# Fitting a nanobody to YbeY, step by step

The target was the endoribonuclease YbeY from the Patescibacteria group, and the binder was a nanobody. The starting design had no clearly defined way of sitting on the target. Every structure and binding outcome described here was computed, not measured.

Target sequence: MISIEVMNLTKQKIAEKDVMLTIKKIIKKLRQKKGFSFLKTVDLSIAFIGEGEMKKINKKYRKINKPTDELSFLLSKTKTKLSGEILLCPTIINQKNYSLLTTHYSLKLNYLLAHAFLHLCGFDHKTNKQYKVMEKIAKKLY

Starting nanobody: DVQLQESGGGLVQAGGSLRLSCAASGSIFDFVMLGWWRQAPGKEREFVARIIGGTLIRLADSVKGRFTISIDSAENTLALQMNRLKPEDTAVYYCFADRGEEYWGQGTQVTVSS

The two are predicted to dock like this:
Amino acid sequence: MISIEVMNLTKQKIAEKDVMLTIKKIIKKLRQKKGFSFLKTVDLSIAFIGEGEMKKINKKYRKINKPTDELSFLLSKTKTKLSGEILLCPTIINQKNYSLLTTHYSLKLNYLLAHAFLHLCGFDHKTNKQYKVMEKIAKKLY
Amino acid sequence: DVQLQESGGGLVQAGGSLRLSCAASGSIFDFVMLGWWRQAPGKEREFVARIIGGTLIRLADSVKGRFTISIDSAENTLALQMNRLKPEDTAVYYCFADRGEEYWGQGTQVTVSS
């Protein structure tokens, strides 16, 4: 069972239906892979928030007094269930390049959704090896 | 170090209400996330409600329309107002707080009789 909530708490226009479709596609693709049985039930919230609110949250969570493009919070991970939150800041996303072939906002957003969700799944990029594994998987998801 | 203490649990008849409170040893506004989880006997601990950044509220589908999560700034507490309680709401309710480190309370028993 996949339960997704998408909220836009900014004044910017966000294609919430497209976000919903993209994250569902990502989850369904990951479910088919070995080692992802914990995605049998997924409960996920995605919220778009302003720069000021993101800055406040990032200061409390990472002790960095700056807004960021994305924060994710794992609420629960069991053998069969993943629950978490993804916060996105459209203003910061618009400013970043992400080393993509395009600066089109929707492609940058899809990139971030894949990476944020993999991070919730327990993927990390502390080493070059971990980064390469995460990037390889992420490119297949969108 | 942060300590969380729940209160307000007890026995109530179906259809009744309870208000849970969670007191923190420091300022409750220092936490990025505050929430409630519950665990019934023989079941996995499950999400009930949380607040992120003091404003972003989410409730589990099973409690939407019946439960309300809030922060009481005057009392420095996290609260869970539980209305129209059902026997399936019977569980130990745990307060949760996160500020880069996770903290759990000891839990308070809620028992809903039919």
């Amino acid at each position: 069972m996949i339960s997704i909530e998408v909220m836009n708490l900014t004044k910017q226009k966000i294609a919430e239906k497209d976000v919903m479709l993209t994250i569902k596609k990502i989850i369904k693709k990951l479910r088919q892979k070995k080692g992802f049985s914990f995605l049998k039930t997924v409960d996920l919230s995605i919220a778009f928030i302003g720069e000021g609110e993101m800055k406040k949250i990032n200061k409390k969570y990472r002790k960095i007094n700056k807004p960021t493009d994305e924060l994710s919070f794992l609420l629960s991970k069991t053998k069969t269930k993943l629950s978490g939150e993804i916060l996105l800041c459209p203003t910061i996303i618009n400013q970043k390049n992400y080393s993509l072939l395009t600066t089109h906002y929707s492609l940058k957003l899809n990139y971030l959704l894949a990476h944020a969700f993999l991070h919730l799944c327990g993927f990390d990029h502390k080493t070059n090896k971990q980064y390469k594994v995460m990037e390889k998987i992420a490119k297949k998801l969108y | 170090d942060v300590q969380l203490q729940e209160s307000g649990g007890g026995l109530v008849q179906a259809g009744g209400s309870l208000r849970l409170s969670c007191a923190a040893s420091g300022s409750i506004f220092d936490f990025v996330m505050l929430g409630w989880w519950r665990q019934a006997p023989g079941k996995e601990r499950e999400f009930v409600a949380r607040i992120i950044g003091g404003t972003l509220i989410r409730l589990a589908d099973s409690v939407k329309g019946r439960f309300t999560i809030s922060i009481d700034s005057a009392e420095n507490t996290l609260a869970l107002q539980m209305n129209r309680l059902k026997p399936e709401d019977t569980a130990v309710y745990y307060c949760f707080a996160d500020r880069g480190e996770e903290y759990w309370g000891q839990g308070t028993q809620v028992t809903v009789s039919s």

Residues are numbered sequentially along each chain, not by an antibody scheme. Each step mutated the best nanobody so far, called the reference, and was compared with it.

## 1. F29→I

F29, in the nanobody's CDR1 loop, had no contacts that could be trusted. With isoleucine there, predicted affinity stayed about the same, and the mutation was not kept. The nanobody's placement remained uncertain, leaving no interface to interpret.

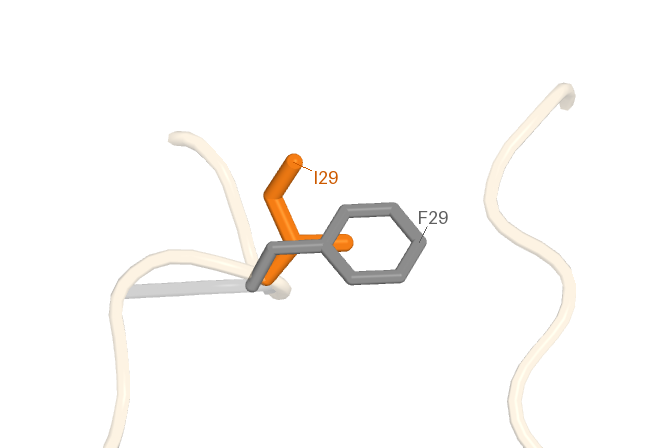
F29→I, with the old side chain gray and the new one orange; target residues, blue in close-ups, are too distant to appear here. In every panel, a dashed line is a polar contact in that particular model; the discussion ignores those that don't recur across predictions.

## 2. D98→M

D98, in CDR3, likewise had no dependable partners. The methionine variant came out ahead in the prediction and became the reference. The nanobody now had a defined pose, with M98 against target Y61 and F73. A flexible, nonpolar side chain probably suited those aromatic rings better than a carboxylate, which is costly to take out of water.

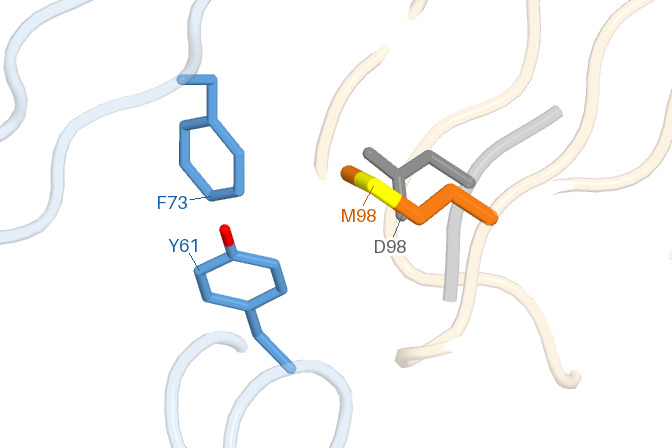
D98→M beside target Y61 and F73.

## 3. R58→F

R58, in CDR2, formed salt bridges with target D43 and E85 and lay against S45. Phenylalanine made predicted affinity much lower, so arginine stayed. The variant could not be placed reliably, likely because a neutral ring cannot pair with those acidic residues.

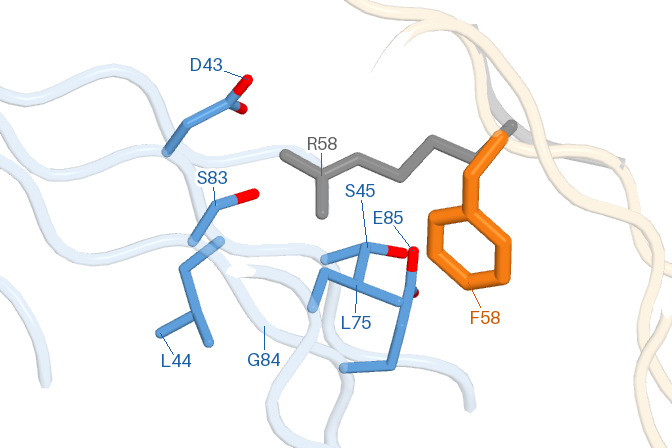
R58→F laid onto the reference pose, near target D43, S45 and E85.

## 4. V32→Y

V32, in CDR1, nestled against target I57, K60 and Y61. Tyrosine was expected to hurt badly and was dropped. The pose became uncertain, perhaps because the large, polar-tipped ring fitted poorly against this helical patch.

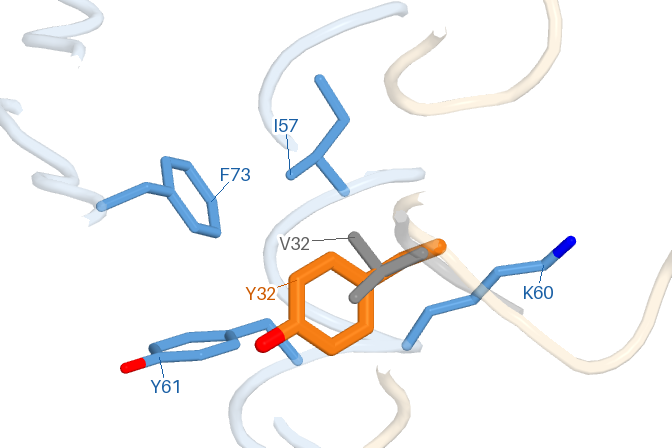
V32→Y with target I57, K60, Y61 and F73.

## 5. F31→D

F31, also in CDR1, only grazed target K60. The aspartate variant fell far behind in the prediction and was discarded. It had no settled pose, a result that so light a contact does not explain. The ring may have supported the loop's own shape.

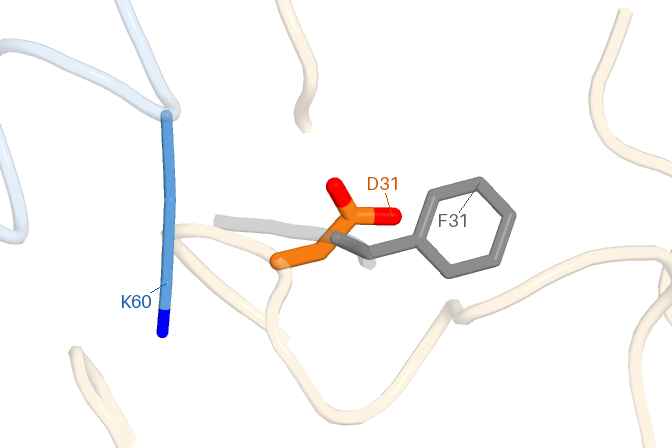
F31→D near target K60.

## 6. R50→A

R50, in CDR2, rested on target L75 and E85 and formed a salt bridge with the latter. Alanine left predicted affinity about level, and the reference stood. A50 just brushed target L75, while binder R58 gained contact with that leucine and binder I52 lost target I57. The R50 salt bridge appeared dispensable, possibly because R58 also paired with target E85.

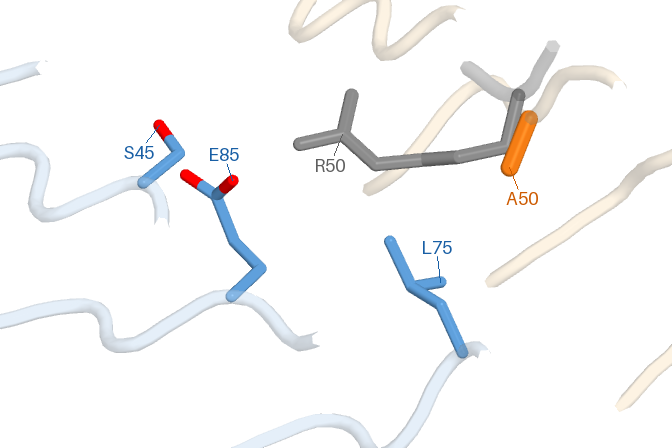
R50→A with target S45, L75 and E85.

## 7. R50→S, R58→N and R99→T

Binder R50 and R58 both paired with target E85, and R58 with D43 too, while R99 in CDR3 skimmed target K60. Replacing all three was expected to hurt greatly, and none of the mutations was kept. No reliable pose remained. Losing R58 was a plausible cause, given steps 3 and 6, but this combination could not isolate it.

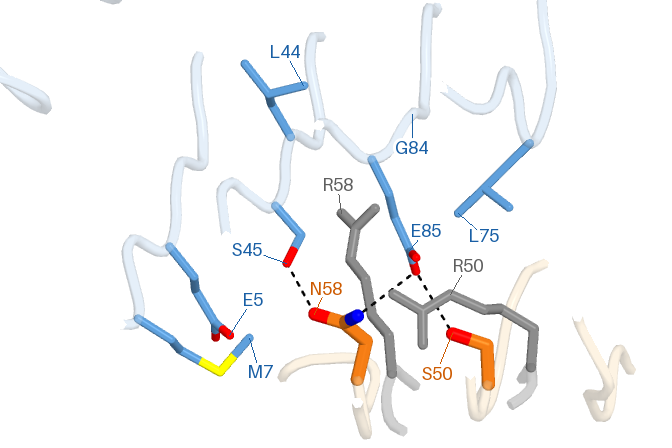
R58→N and R50→S near target E5, S45, L75 and E85.

## 8. R58→E

This mutation reversed the charge of the residue bridging target D43 and E85. Predicted affinity was far lower, so the reference held. The nanobody lost its defined position, consistent with an acid being repelled by an acidic patch.

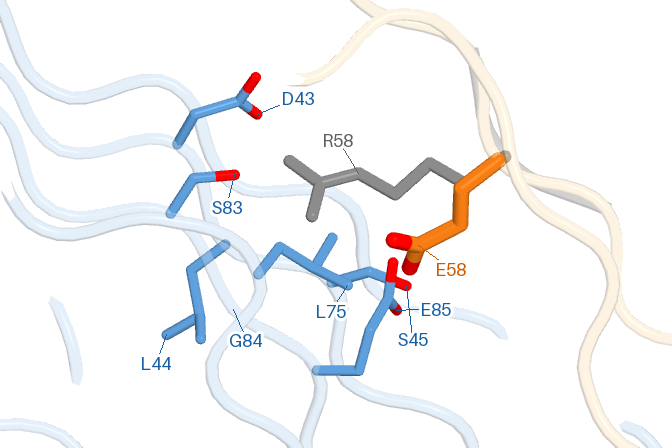
R58→E laid onto the reference pose, near target D43, S45 and E85.

## 9. R99→L, G100→K and E101→D

In CDR3, R99 lightly touched target K60, G100 grazed target Y61, and E101 had no consistent partner. The triple mutant came out roughly even in the prediction and was not adopted. L99 brushed target Y61, while K100 and D101 made no lasting contact. Binder W37 and F47 lost their contacts with target L75, and M98 its contact with target Y61, apparently at little net cost.

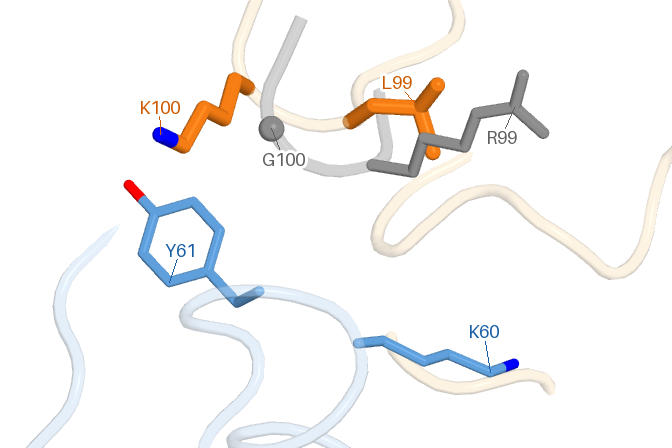
R99→L and G100→K near target K60 and Y61.

## 10. F31→Y

Tyrosine added a hydroxyl to the CDR1 ring that skimmed target K60. It was expected neither to help nor to hurt, and F31 stayed. Y31 made the same faint contact, although binder W37 and F47 again let go of target L75. Alongside step 5, this suggested that the ring mattered for something other than direct contact.

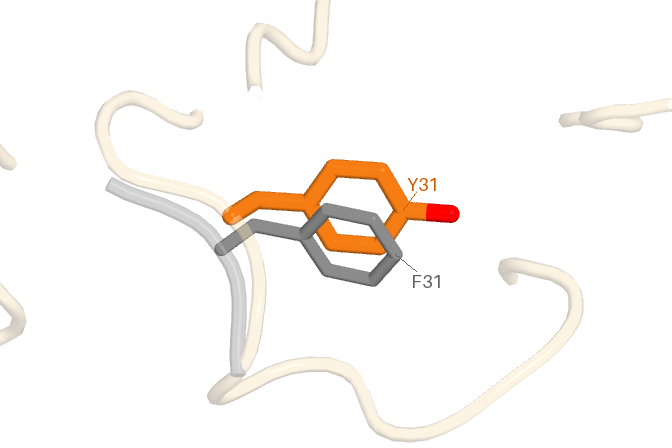
F31→Y, with no target residue close enough to be drawn.

## 11. V32→T

Threonine kept the branched shape of the valine lying against target I57, K60 and Y61, but exchanged a methyl for a hydroxyl. The variant came out far behind in the prediction and was set aside. Its placement was unresolved. Since size hardly changed, polarity was the likely problem, and it may have counted against tyrosine too.

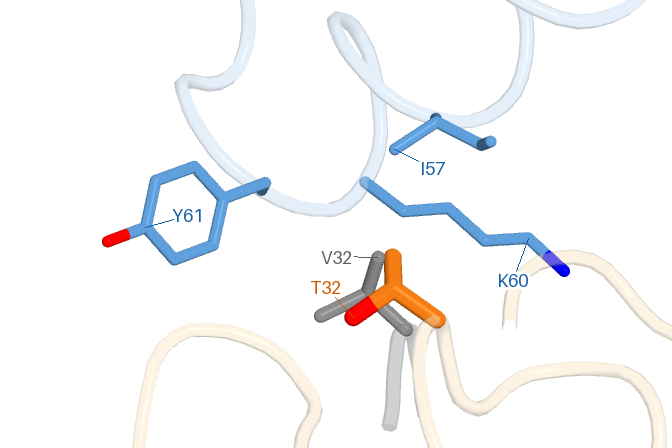
V32→T with target I57, K60 and Y61.

## 12. R58→W

Tryptophan replaced the arginine that contacted target D43, S45 and E85. Predicted affinity was lower, and R58 remained. Again no dependable pose emerged. The setback was smaller than with phenylalanine, but bulk seemed a poor substitute for positive charge.

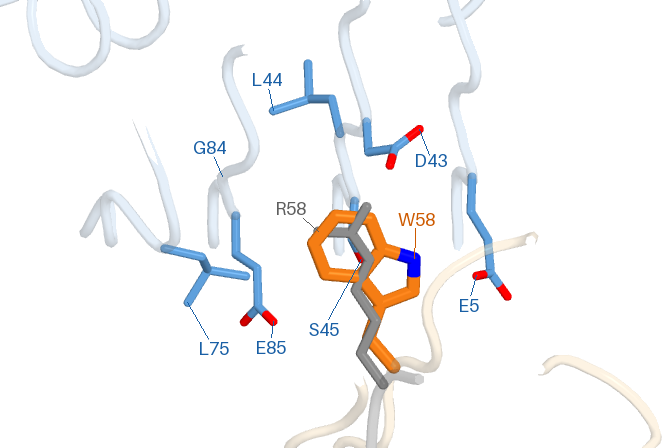
R58→W near target E5, D43, S45 and E85.

## 13. E102→Q

E102, in CDR3, had no stable contact with the target. With glutamine, predicted affinity was much higher, and this design became the reference. Q102 hydrogen-bonded to the backbone of target L74 and L75, in a strand. Binder F96 also gained contact with L75. In the framework, W37 lost its hydrogen bond to that leucine's backbone, F47 stopped touching it, and E44 left target T78.

Glutamine resembles glutamate in shape, but its neutral amide can donate hydrogen bonds as well as accept them. That probably made it a better partner for exposed backbone.

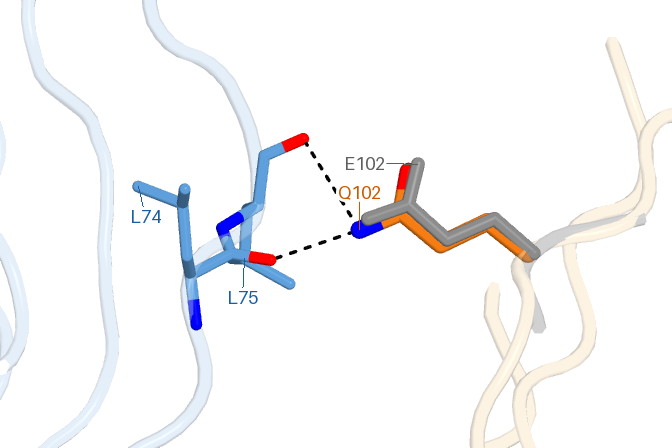
E102→Q with target L74 and L75, the old binder laid onto the new pose.

## 14. G54→E, T55→N and L56→I

In CDR2, G54 had no regular partner, T55 hydrogen-bonded to target E53, and L56 sat among target L9, I49, I57 and L87. Together the mutations were expected to help, and all three entered the reference.

E54 only grazed target E53, N55 kept the hydrogen bond, and I56 traded target I57 for E53. Binder R50 gained a hydrogen bond to target S45, and binder I52 reached target E85. The loop may have seated better as a whole, but no single mutation could be credited.

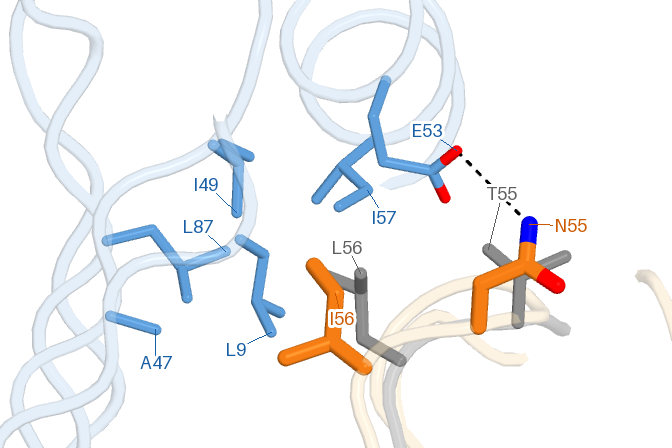
L56→I and T55→N among target L9, I49, E53, I57 and L87.

## 15. V32→F, M33→L and F96→L

In CDR1, V32 now touched target K60, Y61 and F73, and M33 touched target F73 and L75. F96, in CDR3, also leaned on that leucine. The combination came out behind in the prediction and was rejected.

F32 kept valine's partners, but L33 only skimmed target L75 and E85, and L96 had no consistent contact. CDR2 also lost contacts, including the salt bridge from R58 to target E85. Looser packing around target F73 and L75 was a plausible cause, though the mutations' effects could not be separated.

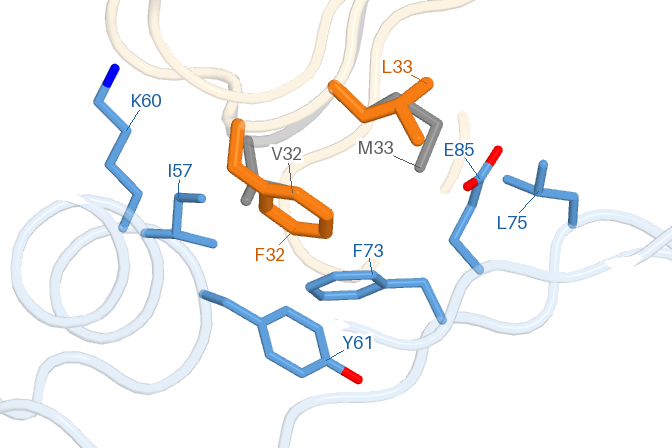
V32→F and M33→L near target K60, Y61, F73 and L75.

## 16. R58→E

In the current reference, R58 formed salt bridges with target E5, D43 and E85 and lay against S45. Reversing its charge lowered predicted affinity, so arginine was retained.

Unlike in step 8, the variant had a defined pose. E58 touched target M7 and hydrogen-bonded to S45, but sat close to the negative E85. Binder D61 similarly approached target E5, and binder R50 and I52 lost some packing. Trading attraction for repulsion likely outweighed the new contacts.

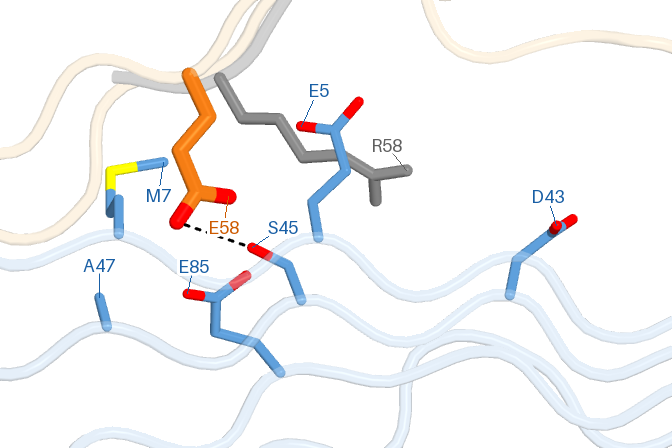
R58→E with target E5, M7, D43, S45 and E85.

## What this target wants from a binder

The best design came from step 14 and carried D98→M, E102→Q, G54→E, T55→N and L56→I. It came out far ahead of the start in the prediction, with a confidently modelled interface.

Final nanobody: DVQLQESGGGLVQAGGSLRLSCAASGSIFDFVMLGWWRQAPGKEREFVARIIGENIIRLADSVKGRFTISIDSAENTLALQMNRLKPEDTAVYYCFAMRGEQYWGQGTQVTVSS

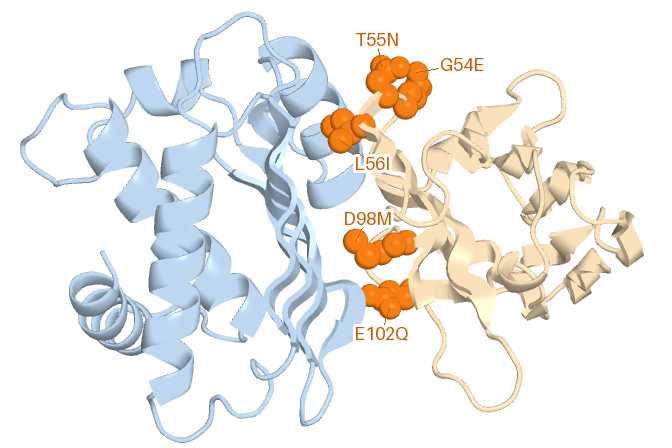
The final complex, with the target pale blue, the nanobody pale orange and the side chains that differ from the start as orange spheres.

The predictions favored nonpolar side chains at the heart of the interface. Binder V32, M33, I52 and M98 gathered around target F73, while binder M33, W37 and F96 covered target L75. Binder I56 lay against target L9, I49 and L87.

Around this core, they favored specific polar partners: an amide at binder position 102 for the backbone of target L74 and L75, and arginine at 58 for target E5, D43 and E85. Binder N55 hydrogen-bonded to target E53, and binder K64 and R50 added salt bridges, although R50 could become alanine with little predicted change. Binder positions 99 to 101 also tolerated the combination tried in step 9.

On the nanobody, the predictions argued against losing the positive charge at 58, making 32 polar or probably bulky, and placing acids at 31, 98 or 102.